Changing a minibinder against a DUF1904 family protein

Our target is a DUF1904 family protein from Odoribacteraceae.

Target sequence: MPFFKFHFVEASRMAGVSRRMADRLQETIGCPREHIVFELIHSSVVEDVTIKSGNDWPYVEVDYFERPPEVQHEVAKVIYECLMAAGYQNSDVYFRYLTPENYYENGACLK

Starting binder, a 64-residue minibinder: GTIRVKAQVTENASVTVTKDADGNVSFQPDIDVAAYENDAQEHADVVDAVFDTAEKLMAELRAQ

Every structure and binding effect here is predicted, not measured.

Mutant 1. Introduced into the starting design, Q28T+P29L+A44H produces a predicted loss in binding. On the binder's strand, T28 only grazes target M84 and gives up the hydrogen bond to Q89, while L29 keeps proline's contacts. On its helix, H44 leans on target R19 but loses the backbone hydrogen bond to G16. Binder D45 and D48 also lose their salt bridges to R19, which may outweigh the new packing. We keep the starting design.

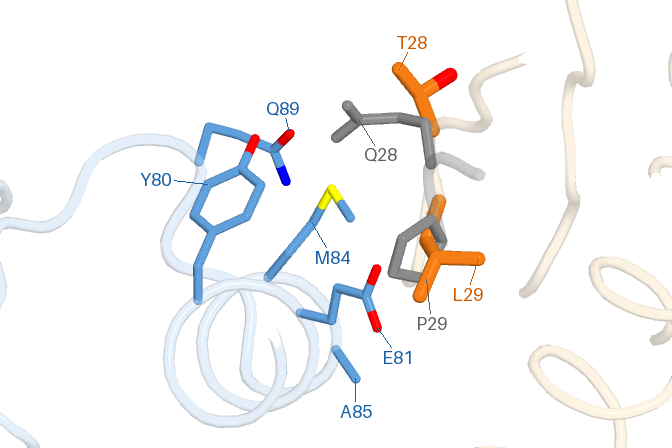
P29L and Q28T near target M84, A85 and Q89, with old side chains in gray, new ones in orange and target residues in blue. Only one of the repeated predictions is pictured each time, with dashes for its possible hydrogen bonds; the discussion ignores those that don't recur across predictions.

Mutant 2. With Q28Y+A44Q+D48E, we likely have a poorer binder than the best design so far. Binder Q44 adds hydrogen bonds to target A15 and R19, but the longer E48 bridges only to R20, where aspartate also reached R19. Binder D52 loses its bridge to R20, and Y28 lacks the hydrogen bond to target Q89. New hydrogen bonds apparently do not compensate for these losses.

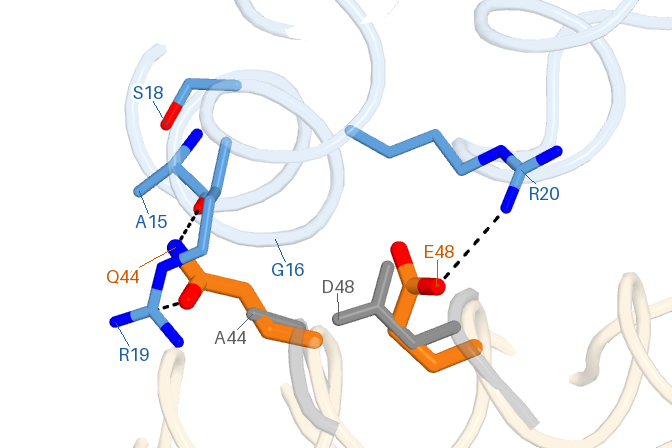
A44Q and D48E beside target A15, G16, R19 and R20.

Mutant 3. Given Q28K, the binder is predicted to bind more readily. Lysine still lies against target M84, as its long hydrocarbon stem allows, but drops glutamine's hydrogen bond to Q89. The contacts do not explain the gain. We carry K28 forward.

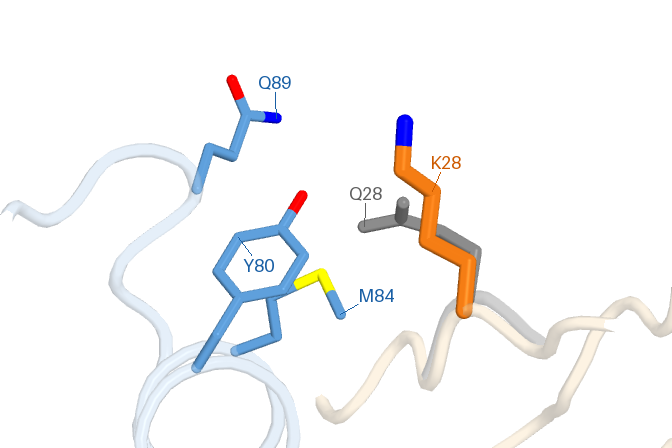
Q28K near target Y80, M84 and Q89.

Mutant 4. The E37N+A44P mutant looks like a large step backward in predicted binding. No reliable pose emerges, so we reason from the old contacts. Binder E37 only brushes target S12, whereas the backbone of binder A44 hydrogen-bonds to G16 and R19. Proline has no backbone amide hydrogen and distorts helices, making it the likelier, though unproven, culprit.

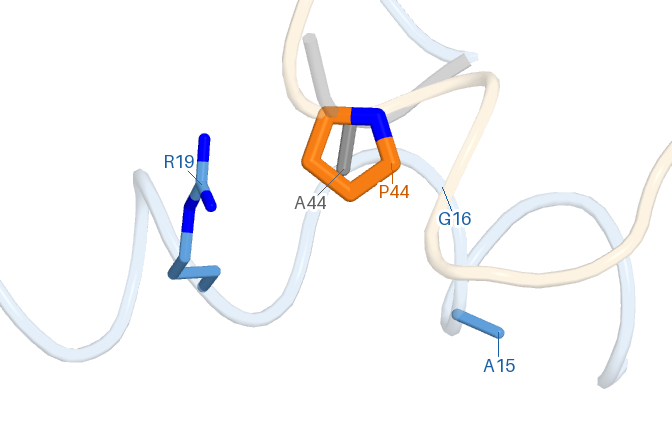
A44P beside target A15, G16 and R19.

Mutant 5. Bearing F27M+H43Y, the binder is expected to bind more strongly. Binder M27 rests on target E81 as phenylalanine did. Y43 keeps histidine's contact with target G16 and its hydrogen bond to the A85 backbone, and its larger ring also reaches R13. Nearby, binder V47 trades target A85 for V17, while binder A40 and A44 lose their contacts with A15 and G16. The ring's wider coverage may help, but we cannot separate the changes. Both go forward.

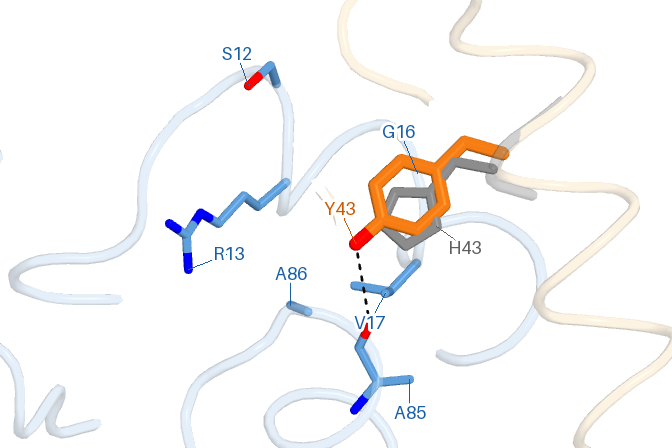
H43Y among target R13, G16, V17 and A85.

Mutant 6. By the model's reckoning, Y43Q+F51V+E55K is a far weaker binder than the best design so far, and it has no dependable pose. We lose the binder's ring at 43 and also the one at 51, which lay across target R20, E81, C82 and A85. An acid paired with target R20 becomes a lysine that could repel it. Any of these might contribute.

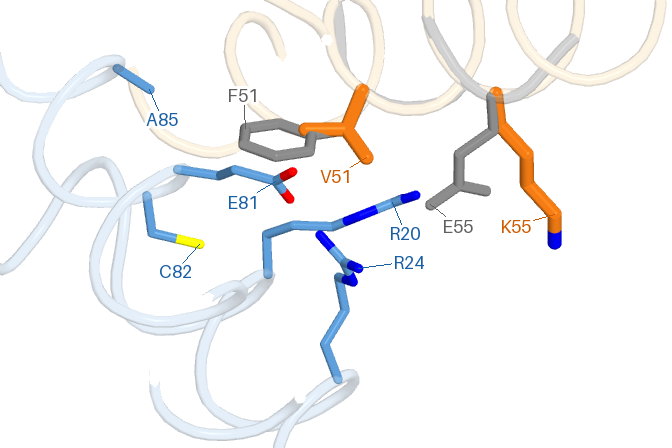
F51V and E55K, laid onto the earlier design's pose, near target R20, R24, E81, C82 and A85.

Mutant 7. Introduced into the best design so far, M27K+E55N produces a loss in computed binding. Binder K27 keeps the contact with target E81 and adds a salt bridge to it. Neutral N55, however, gives up the bridge to target R20 and hardly reaches that residue. The old charge pair may be worth more than the new one, though neither change is tried alone.

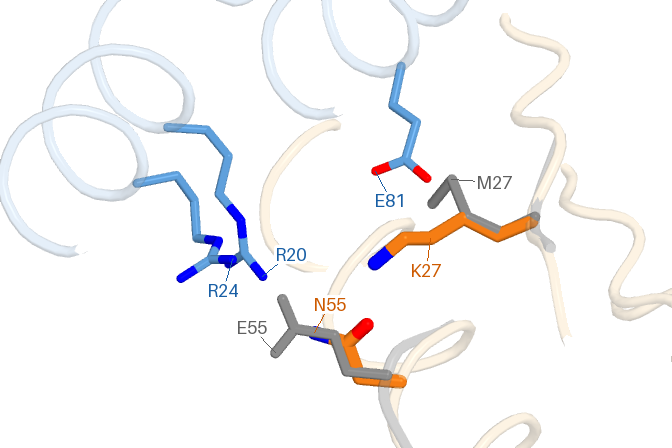
M27K and E55N near target R20, R24 and E81.

Mutant 8. K28Q+Q41E+Y43E likely makes a much poorer binder than the best design so far. The model cannot place it with confidence. Previously, binder K28 lay on target M84, Q41 just brushed R19, and Y43 covered R13 and G16 while hydrogen-bonding to the A85 backbone. Glutamate offers neither a ring nor, when charged, a side-chain hydrogen bond donor, so Y43E is a reasonable suspect.

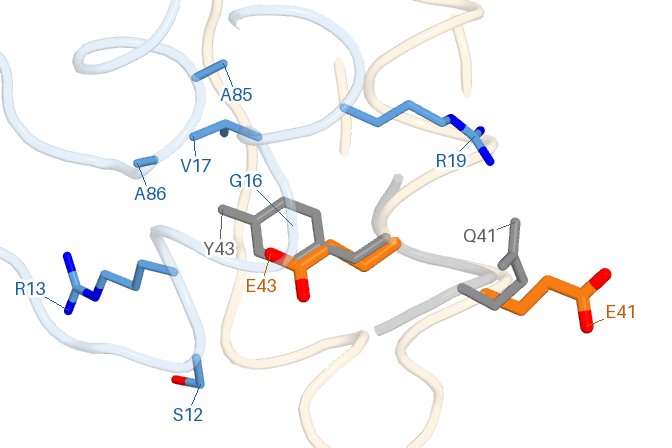
Y43E and Q41E, laid onto the earlier design's pose, near target R13, G16, R19 and A85.

Mutant 9. Given R4E+A40L+Q41E, the binder is predicted to bind more readily. Binder position 4 has no lasting target contact before or after. L40 reaches target S12 and A15, where alanine had no stable hold, and E41 turns a glancing contact with target R19 into a salt bridge. Both additions plausibly help, although neither is isolated. Q41E also appears in mutant 8, so a change's company matters. We carry all three forward.

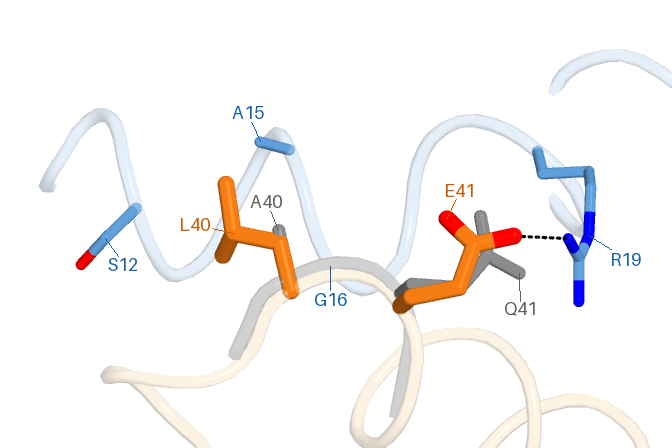
A40L and Q41E beside target S12, A15 and R19.

Mutant 10. The V33F+D48S mutant looks like a major setback for predicted binding. In the binder's loop, F33 still touches target R13 but trades A86 for S12. S48 keeps only a hydrogen bond to target R20 in place of salt bridges to R19 and R20. Binder K28 and L40 also slip off target M84 and A15, respectively. Extra bulk, lost charge or both could be responsible.

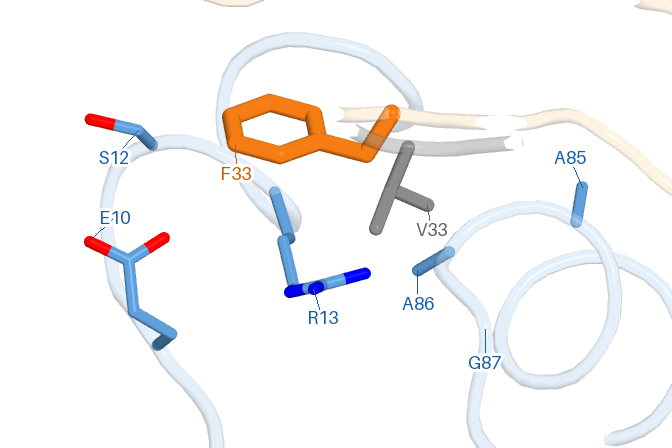
V33F near target S12, R13 and A86.

Mutant 11. Bearing F51Y, the binder is expected to bind far less strongly. We have added only a hydroxyl, and it hydrogen-bonds to the backbone of target E81 and C82. The ring still touches R20, E81 and C82, but loses R24 and A85. We can infer that this site prefers a nonpolar ring, perhaps because the hydroxyl shifts it and is costly to take out of water.

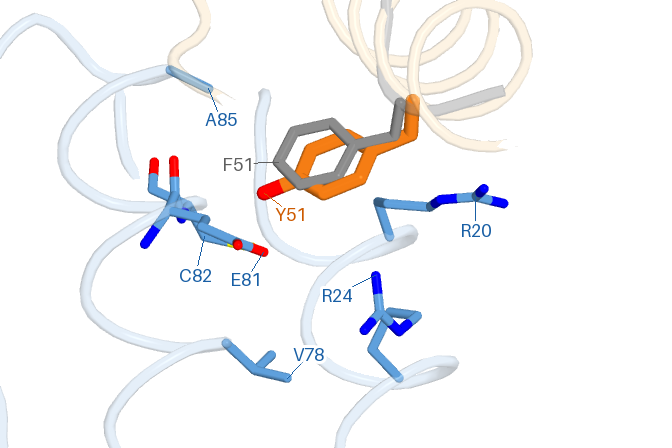
F51Y among target R20, R24, E81, C82 and A85.

Mutant 12. By the model's reckoning, K28Q is about as good a binder as the best design so far. Either side chain rests on target M84. Lysine's advantage in mutant 3 thus does not show up in this later design, and the contacts do not tell us why. It does suggest that K28Q is not the main problem in mutant 8. We keep K28.

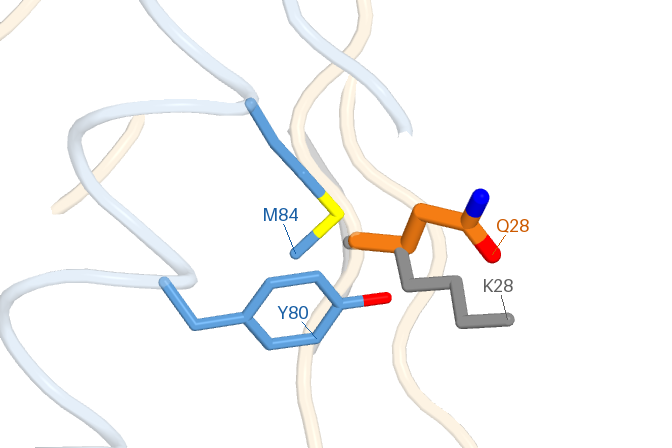
K28Q beside target Y80 and M84.

Mutant 13. Introduced into the best design so far, D48W produces a large predicted loss in binding. Tryptophan spreads over target R19, R20 and D23, but cannot replace aspartate's salt bridges to the arginines. Glutamate and serine here also lose some or all of that pairing, in mutants that rank lower. Together they suggest that binder position 48 needs a short acid.

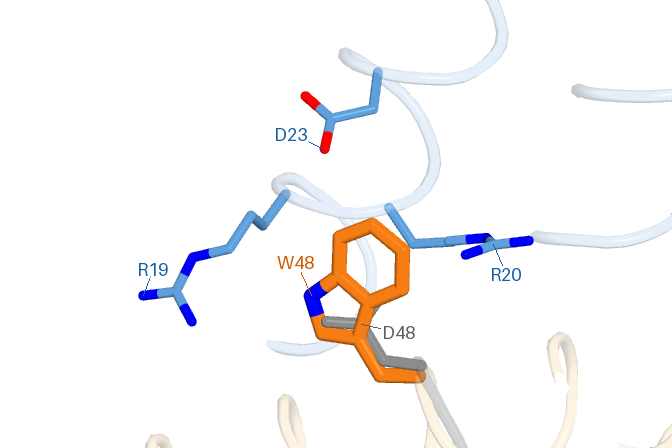
D48W beside target R19, R20 and D23.

Mutant 14. With V33D+R62Y, we likely have a far poorer binder than the best design so far. Binder D33 gains a salt bridge to target R13 but loses valine's contact with A86. Y62 removes a positive charge near target K77 and makes no lasting contact itself. Both electrostatic moves sound helpful, so the lost nonpolar fit may be what counts. V33F loses A86 too, though neither change at 33 is tried alone.

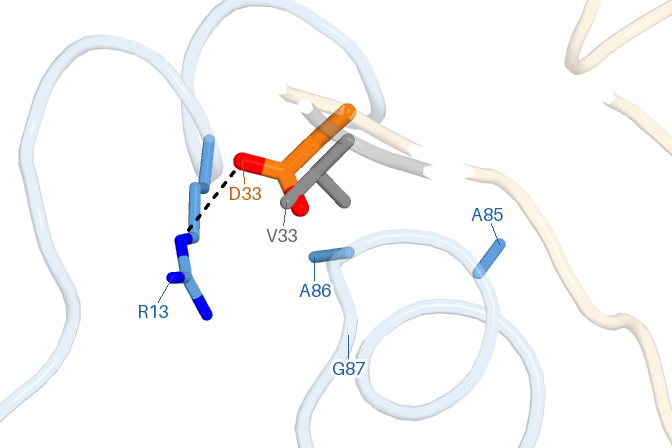
V33D near target R13, A85 and A86.

Mutant 15. Given Y43Q+F51L, the binder is predicted to bind less readily. Binder Q43 keeps only target G16, losing R13 and the hydrogen bond to A85. L51 holds target R20 and A85 but no longer reaches R24, E81 or C82. Elsewhere, binder D52 gains a bridge to target R24, but binder E55 comes near the like-charged E81, and K28 and L40 lose contacts. The smaller side chains seem to cover too little surface.

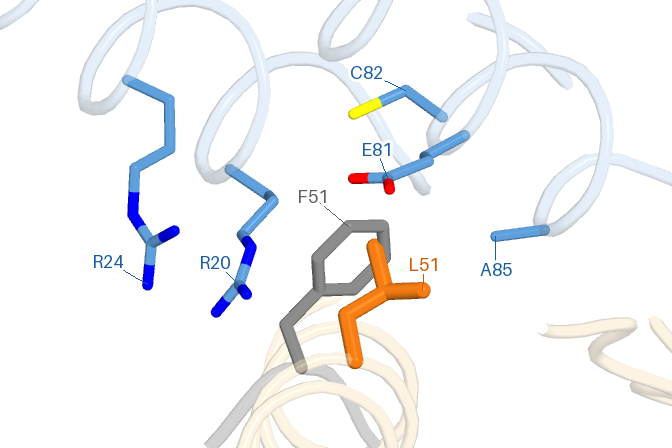
F51L among target R20, R24, E81, C82 and A85.

Mutant 16. The F51E mutant looks like a large step backward in predicted binding. Glutamate forms salt bridges with target R20 and R24, and binder V47 regains target A85, but the ring's contacts with E81, C82 and A85 disappear. As with tyrosine, new polar bonds apparently cannot replace phenylalanine's fit.

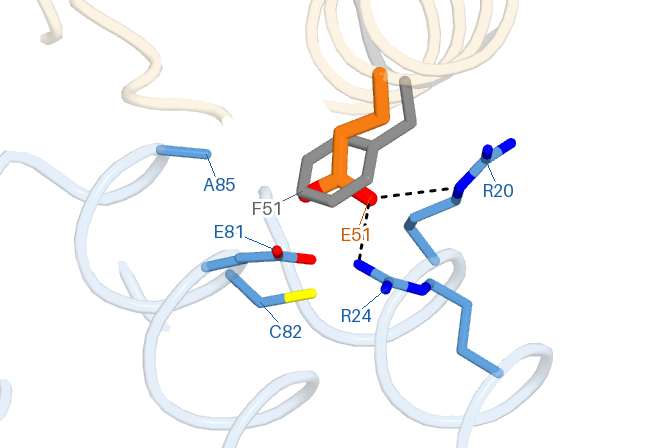
F51E among target R20, R24, E81, C82 and A85.

The best design overall is mutant 9, which carries R4E+F27M+K28 in place of Q28, along with A40L+Q41E+H43Y. It has a confidently modelled interface and is predicted to bind far better than the starting design.

Final sequence: GTIEVKAQVTENASVTVTKDADGNVSMKPDIDVAAYENDLEEYADVVDAVFDTAEKLMAELRAQ

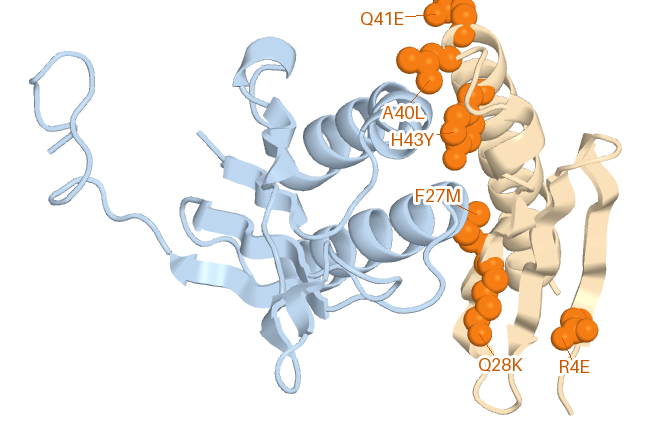
The final complex, with the target in pale blue, the binder in pale orange and side chains that differ from the start as orange spheres.

So what does this target want? The predictions favor a binder helix with phenylalanine at 51, lying across target R20, R24, E81, C82 and A85. They favor acids facing target R19 and R20, with the clearest evidence for aspartate at 48, supported by binder E41, D45, D52 and E55. The preferred design also has tyrosine at 43, covering target R13 and G16 and hydrogen-bonding to the A85 backbone, and leucine at 40 against S12 and A15, though both arrive alongside other changes.

Beside the helix, the predictions favor small, nonpolar valine at binder position 33, against target R13 and A86. Binder positions 27, 28, 29 and 31 rest along target E81, M84 and A85, and either lysine or glutamine serves at 28 in the final design.

The predictions argue against polar groups at 51 and loss of the acid at 48. More tentatively, they disfavor smaller side chains at 43 or 51, proline at 44, bulk or charge at 33, and removing the acid at 55. In these models, a new salt bridge or hydrogen bond seldom pays when it costs the binder its existing fit.